Designing a minibinder for a Nitrososphaerota DITP/XTP pyrophosphatase

The surface covered on this DITP/XTP pyrophosphatase from Nitrososphaerota runs from an exposed, partly polar loop across an aromatic patch to a neighbouring helical face. A 92-residue minibinder lies against it through its first and third helices. All structures and binding changes described here are computed predictions, with none measured in an experiment.

Target sequence: MRRSSEVVFATTNANKYAEARGILAGFGIRARRLRRTLAEPQSTSLQVIAAAKARLAFSICRRPVVAEDAGLFVESLGGFPGPYSSYIASTIGNAGILRLVGRDRSARFVSVAAYCDGRTPRTFTGVVRGSISRREAGGGWGFDPIFRADGAGPYSDAGAKARSSHRVLALGRFARWYLRNL

Starting binder: SEEEEEEEERREEYKIVAKNPLEKALFILEAFLKLIPDPKDRKIVKKDYKELKKLAKELEYGSPSAVKKALKQTKKFMRSLFDILVRSRERR

Predicted starting complex, target first:
């Protein structure tokens, strides 16, 4: 039996929460949601942003909490949109990214999970390398219709994404660490 | 007191809305500036960027409605700048 088999997951993004809940459930960790908009520092580091969000979320709920920050990094665009991914998805969207990407279509999807229990936050990073497809195709959310993971296939395939996404990697690292330290 | 705590919470929440969203938009505009190859197009974007910096500074402690209006204008600028960026890169 695990005493802290439940954690708070701080997000206002329903898609992110659904993914996080499913991933953590696979480790026997129940996720409870904190639905609060969290101020973000001005930073190009997902680690800095995620840690700041986790610290703020802890101050609000006073419970051990996980926050996450994630982004699509297109290499030929110097990593753009990167930390700006949510804003770019809501403005120029997938179609915008497709018009900007050049001959080198390589990209990374990166997730950083940050855990805070009142002490200095710990971060756990997941990186999936891949490429930007030539067209929007399939379903999913955010940039899923245009990202193909190397060796695992398109994020628009929900099964493929669920097995091996950047969020799976980041939260898996968190979960294994968390369970060892009970 | 409870009134003081509620006022401080309101000020913090207001500050987050006023400061964080406009600052994020400025970061994104800086990223667009770096991607534009044509000097003439960069000059146009730089002018708009300077105007948004002035607005963000003026609205640091501005009303929620003024910040919301500024964010709408920022989104319109981003679409405009995106069109400039796409045309500039397509000419290459």
């Amino acid at each position: 039996m695990r005493r802290s088999s439940e954690v708070v997951f701080a997000t206002t993004n329903a898609n992110k929460y659904a993914e996080a809940r499913g991933i953590l459930a696979g480790f026997g960790i129940r996720a409870r949601r904190l639905r609060r908009t969290l101020a973000e520092p001005q930073s190009t580091s997902l680690q800095v942003i995620a840690a700041a969000k986790a610290r703020l979320a802890f101050s609000i709920c006073r419970r051990p909490v996980v926050a996450e920050d994630a982004g699509l990094f297109v290499e030929s665009l110097g990593g753009f949109p990167g930390p700006y991914s949510s804003y770019i998805a809501s403005t120029i969207g997938n179609a915008g990214i497709l018009r900007l990407v050049g001959r080198d279509r390589s990209a990374r999807f990166v997730s950083v999970a940050a855990y805070c229990d009142g002490r200095t936050p710990r971060t756990f990073t997941g990186v999936v390398r891949g490429s930007i497809s030539r067209r929007e195709a399939g379903g999913g959310w955010g940039f899923d219709p245009i990202f193909r993971a190397d060796g695992a296939g398109p994020y628009s395939d929900a099964g493929a994404k669920a097995r091996s996404s950047h969020r799976v990697l980041a939260l898996g690292r968190f979960a294994r660490w968390y369970l060892r330290n009970l | 007191s409870e009134e003081e705590e509620e006022e401080e919470e309101r000020r913090e929440e207001y500050k987050i809305v006023a400061k964080n969203p406009l600052e994020k938009a400025l970061f994104i505009l800086e990223a667009f500036l770096k991607l534009i190859p044509d000097p003439k197009d960069r000059k146009i974007v730089k002018k708009d960027y300077k105007e948004l910096k002035k607005l963000a500074k003026e609205l640091e402690y501005g009303s929620p409605s003024a910040v919301k209006k500024a964010l709408k204008q920022t989104k319109k600028f981003m679409r405009s700048l995106f069109d400039i960026l796409v045309r500039s890169r397509e000419r290459r």

The target's loop includes Thr37 to Gln42, its aromatic patch Phe80, Tyr84 and Tyr87, and its helical face Thr91, Ile92, Arg99 and Leu100. Every mutation is in the binder. Each trial alters the current lead, meaning the best design so far, and is compared with it.

Q: The first trial combines Glu23 to Leu with Glu90 to Phe. Glu23, in the first helix, hydrogen-bonds to target Gln42, while Glu90, in the third, forms a salt bridge with target Arg99. Is this variant predicted to bind more tightly than the starting design?

A: No, less tightly, and it is dropped. The model cannot place the binder reliably. Hydrophobic side chains can make neither polar interaction, which may matter, but this trial cannot separate the two mutations.

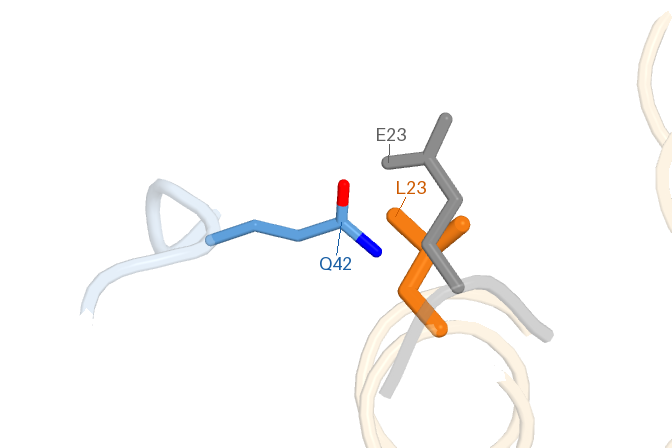
Glu23 to Leu beside target Gln42, with the old side chain gray, the new one orange and target residues blue, as in the other close-ups. Each close-up shows one of several predicted models, with close polar atoms joined by dashes; only those that persist from model to model count as bonds in the text.

Q: Glu23 to Asp shortens the side chain that rests against and hydrogen-bonds to target Gln42. Is it fair to say this variant outperforms the current lead in predicted binding?

A: No, it underperforms, so the starting design stays. The binder's position is again uncertain. Since aspartate keeps the charge, position 23 probably needs a polar group with enough reach.

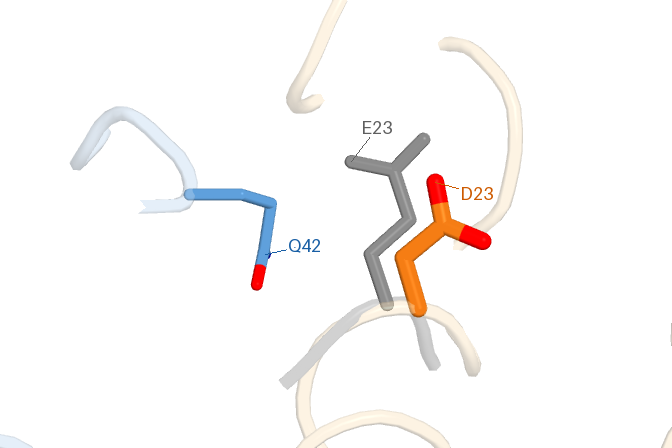
Glu23 to Asp, shown with target Gln42.

Q: Ala31 to Phe enlarges a first-helix residue that only grazes target Phe80 and Tyr84. Is its predicted effect affinity-enhancing, affinity-reducing or neutral?

A: Affinity-enhancing, and it becomes the current lead. Phe31 itself finds no consistent partner on the target. However, binder Asn20 gains hydrogen bonds to the backbone of target Leu38 and Glu40, and binder Pro21 meets target Tyr87, while binder Leu35 leaves target Leu77. The ring may act indirectly by changing how the helix sits.

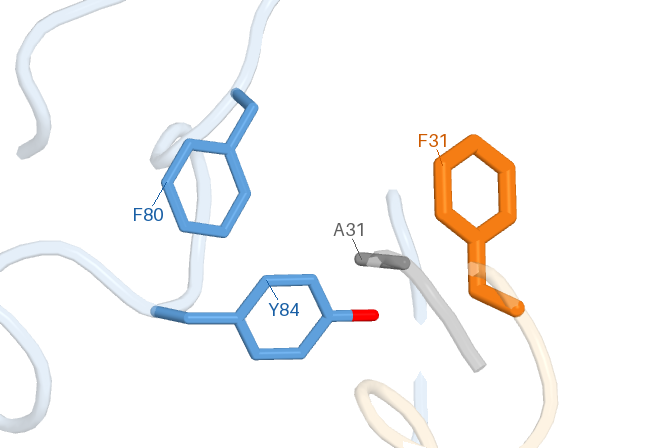
Ala31 to Phe, shown with target Phe80 and Tyr84.

Q: Glu90 to Gln removes the charge that pairs with target Arg99. If only predicted gains in binding are worth keeping, does it qualify?

A: It does not; predicted binding is about flat. Gln90 has no lasting contact with the target, so the salt bridge appears dispensable, as ion pairs exposed to water often are.

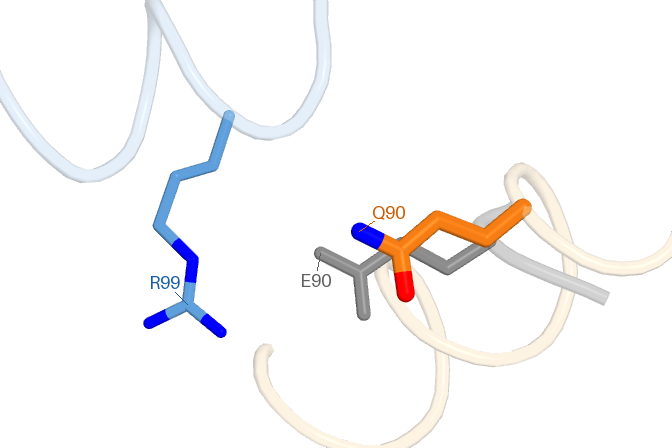
Glu90 to Gln, shown with target Arg99.

Q: Pro21 to Ala and Glu23 to Gln come together in the first helix, where Pro21 touches target Tyr87 and Glu23 lies against target Gln42. How does the pair rate for predicted binding?

A: Beneficial, most likely, and both are carried forward. Each new residue keeps its predecessor's partner, while binder Glu13 loses a salt bridge to target Arg36 and binder Thr74 parts from target Tyr87. These contacts do not explain the gain. Alanine favors helices, and glutamine keeps its reach without a negative charge near target Glu40, but neither can be credited alone.

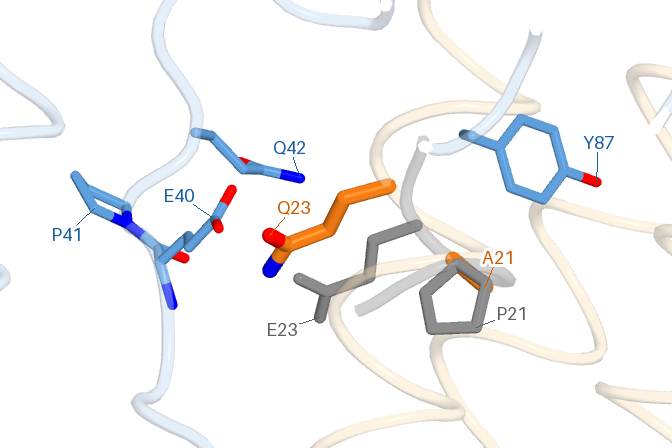
Pro21 to Ala and Glu23 to Gln, shown with target Glu40, Pro41, Gln42 and Tyr87.

Q: Arg79 to Phe replaces a third-helix residue with no regular hold on the target. Does the model expect tighter binding than with the current lead?

A: Yes, tighter, and this variant takes over. Phe79 settles against target Thr91 and Ile92. Its ring probably covers nonpolar surface that the flexible, charged arginine left unused.

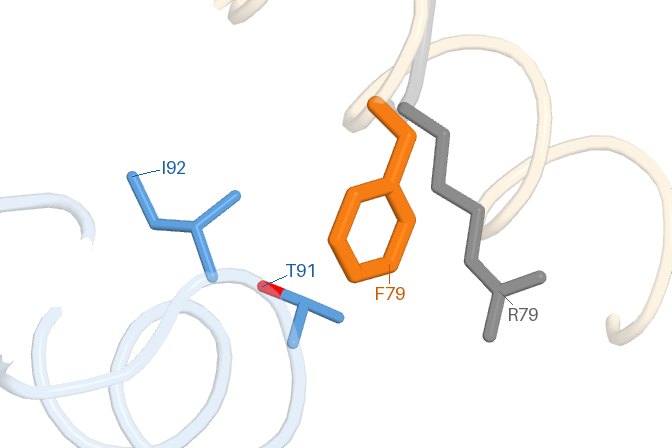
Arg79 to Phe, shown with target Thr91 and Ile92.

Q: Lys24 to Asn alters a first-helix residue that forms a salt bridge with target Glu40 and leans on target Tyr84 and Tyr87. Would it be accurate to say the variant outperforms the current lead in predicted binding?

A: Yes, it does, and Asn24 is kept. It stays against both tyrosines but gives up the salt bridge. No new contact accounts for the improvement; a compact, neutral side chain may simply be easier to bury beside these rings.

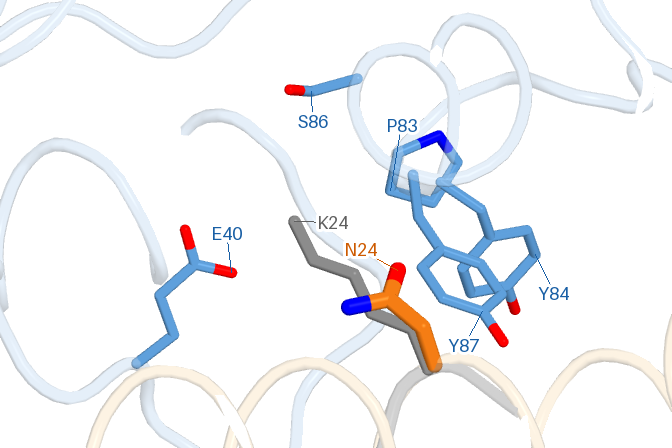
Lys24 to Asn, shown with target Glu40, Tyr84 and Tyr87 among its neighbours.

Q: Asn20 to Glu changes a first-helix residue that hydrogen-bonds to the backbone of target Leu38 and Glu40 and nestles against Glu40. Should its computed effect be classed as affinity-enhancing, affinity-reducing or neutral?

A: Strongly affinity-reducing, so Asn20 stays. Glu20 retains only the bond to the target's Glu40 backbone, and binder Gln23 loses both its own bond to that backbone and its contact with target Gln42. Asparagine can donate and accept hydrogen bonds, which suits exposed backbone. Charged glutamate only accepts them, and it may also be repelled by target Glu40.

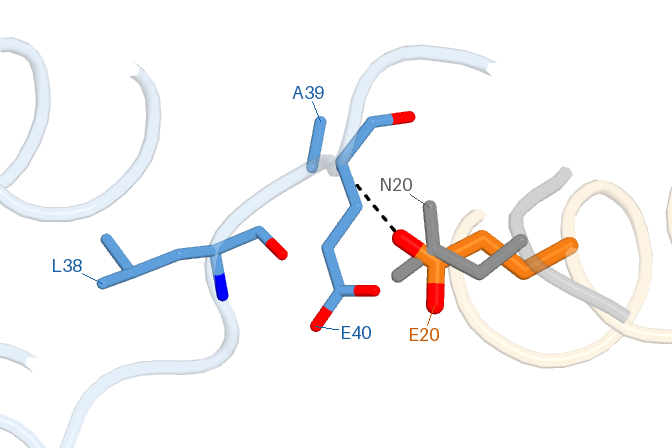
Asn20 to Glu, shown with target Leu38, Ala39 and Glu40.

Q: Glu13 to Tyr affects a first-helix residue that touches and hydrogen-bonds to target Thr37. On a budget limited to predicted improvements, does it make the cut?

A: It does not; predicted binding falls, and Glu13 remains. Tyr13 still touches target Thr37 but without the hydrogen bond, and binder Ala21 loses target Tyr87. A bulky, uncharged ring may fit poorly here and shift the helix.

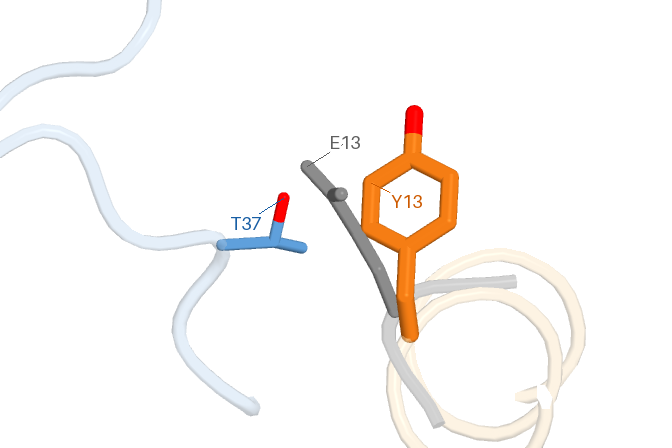
Glu13 to Tyr, shown with target Thr37.

Q: Ile28 to Val trims a first-helix side chain seated among target Phe80, Tyr84, Tyr87 and Ile88. How should its effect on modelled binding be rated?

A: Neutral, most likely, so the current lead keeps Ile28. Val28 reaches only target Phe80 and Tyr84, but binder Ala25 now meets target Tyr87 and binder Phe31 meets target Phe80. These neighbours plausibly make up for the smaller side chain.

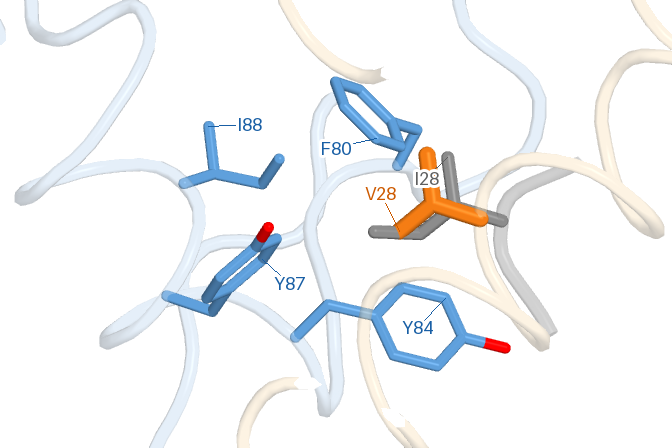
Ile28 to Val, shown with target Phe80, Tyr84, Tyr87 and Ile88.

Q: Phe82 to Thr removes a third-helix ring that spans target Ile92, Gly96, Arg99 and Leu100. Is the variant expected to bind more tightly than the current lead?

A: Yes, more tightly, and it is adopted. Thr82 touches only target Leu100. Elsewhere, binder Thr74 hydrogen-bonds to target Tyr87, binder Ala25 meets the same tyrosine, and binder Lys75 reaches target Thr91. The large ring may have been keeping the binder from settling closer.

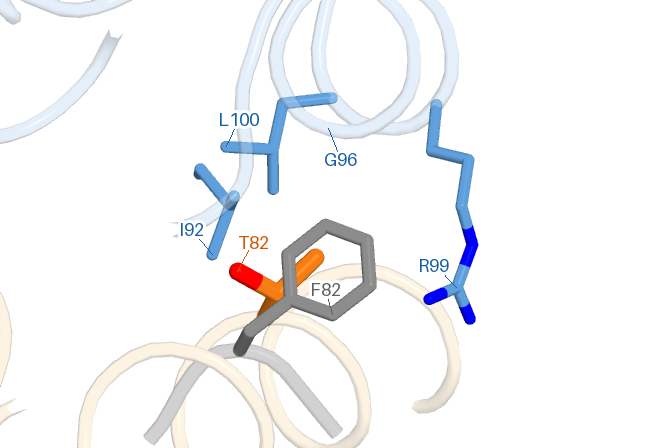
Phe82 to Thr, shown with target Ile92, Gly96, Arg99 and Leu100.

Q: Glu12 to Arg and Glu13 to Asp are made together in the first helix. Glu12 has no stable target partner, while Glu13 touches and hydrogen-bonds to target Thr37. Is it true that this variant outperforms the current lead in predicted binding?

A: No, it is about on par, and neither mutation is kept. Arg12 also lacks a partner, and Asp13 touches target Thr37 without the hydrogen bond. Binder Glu9 gains a salt bridge to target Arg36, while binder Phe31 leaves target Gly78. The changes may offset each other, but the result hints that tyrosine's problem at position 13 went beyond the missing bond.

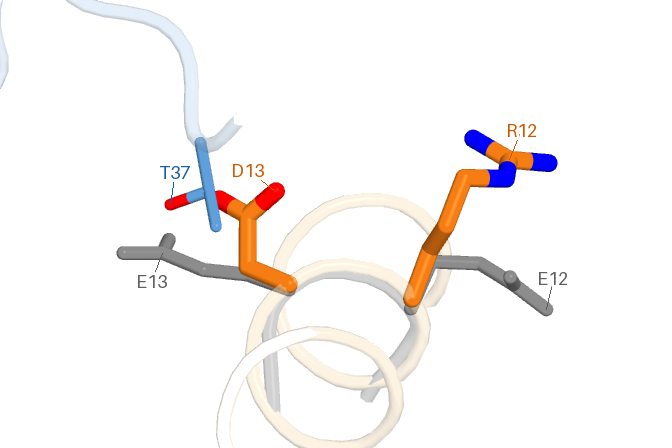
Glu12 to Arg and Glu13 to Asp, shown with target Thr37.

Q: Ala25 to Lys lengthens a first-helix residue that sits against target Tyr87. Does the prediction make it affinity-enhancing, affinity-reducing or neutral?

A: Affinity-reducing by a large margin, so Ala25 stays. Lys25 hardly reaches the tyrosine, and binder Glu13, Asn20 and Ala21 lose close contact with target Thr37, Glu40 and Tyr87, respectively. Binder Met78 gains target Ile88, Thr91 and Ile92. A long, charged side chain probably cannot fit here without tilting the binder.

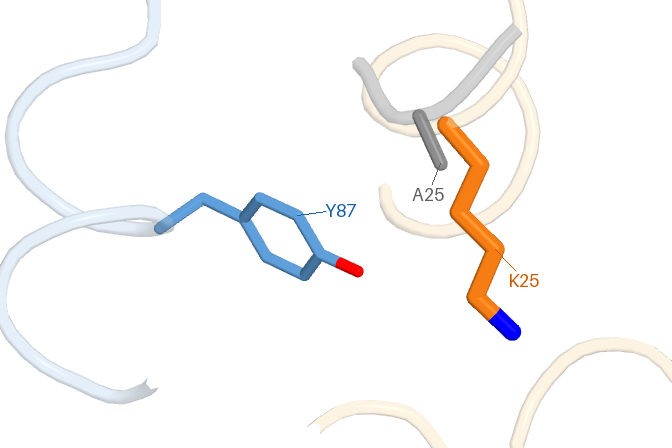
Ala25 to Lys, shown with target Tyr87.

Q: Met78 to Tyr replaces a flexible third-helix side chain resting on target Tyr87. If a place goes only to mutations predicted to raise binding, does this earn one?

A: It does not; predicted binding drops sharply, and Met78 is retained. Tyr78 lies against target Ile88 and Thr91 instead. Binder Glu13 loses target Thr37, and binder Gln23 loses its bond to the target's Glu40 backbone. The rigid ring seems to pull the binder out of register with the loop.

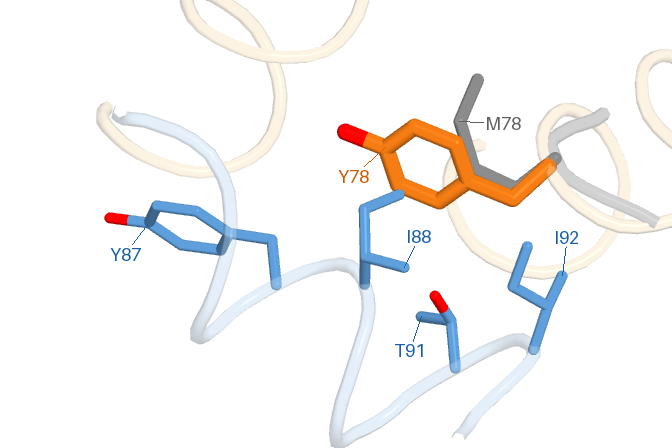
Met78 to Tyr, shown with target Tyr87, Ile88, Thr91 and Ile92.

Q: Ser63 to Thr changes a binder loop residue that makes no sustained contact with the target. What rating does it get for predicted binding?

A: Neutral, most likely, and the current lead stands. Thr63 also stays clear of the target, so little effect is unsurprising.

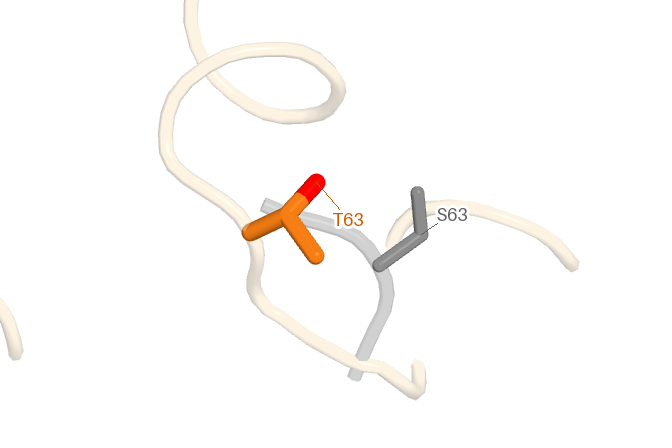
Ser63 to Thr, with no target residue near enough to be drawn.

The best design overall carries Pro21 to Ala, Glu23 to Gln, Lys24 to Asn, Ala31 to Phe, Arg79 to Phe and Phe82 to Thr. It is predicted to bind far better than the starting design, and its interface is modelled with confidence.

Final binder: SEEEEEEEERREEYKIVAKNALQNALFILEFFLKLIPDPKDRKIVKKDYKELKKLAKELEYGSPSAVKKALKQTKKFMFSLTDILVRSRERR

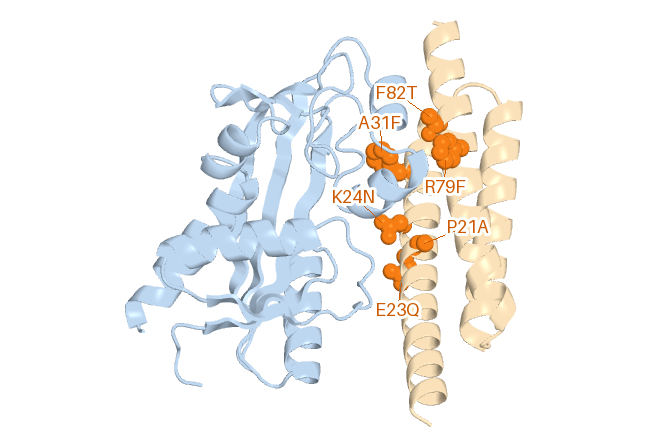
The whole final complex, with the target pale blue, the binder pale orange and side chains that differ from the start as orange spheres.

Along the target's loop, the predictions favor polar binder residues: asparagine at 20 for the backbone of Leu38 and Glu40, a long side chain such as glutamine at 23 for Glu40 and Gln42, and an acidic residue at 13 beside Thr37. Around target Tyr84 and Tyr87, they favor compact residues such as binder Ala21, Asn24 and Ala25, with flexible Met78 alongside. Isoleucine or valine at binder position 28 covers the aromatic patch, and phenylalanine at 31 appears to help indirectly.

On the helical face, the predictions favor a ring at binder position 79 for target Thr91 and Ile92, and a small side chain at 82 for target Leu100. Salt bridges from binder positions 24 and 90 appear unnecessary. The binder changes to avoid are glutamate at 20, lysine at 25 and tyrosine at 78, and less severely aspartate at 23 and tyrosine at 13. Above all, the predictions favor side chains that let the binder meet the target's loop and Tyr87 at once.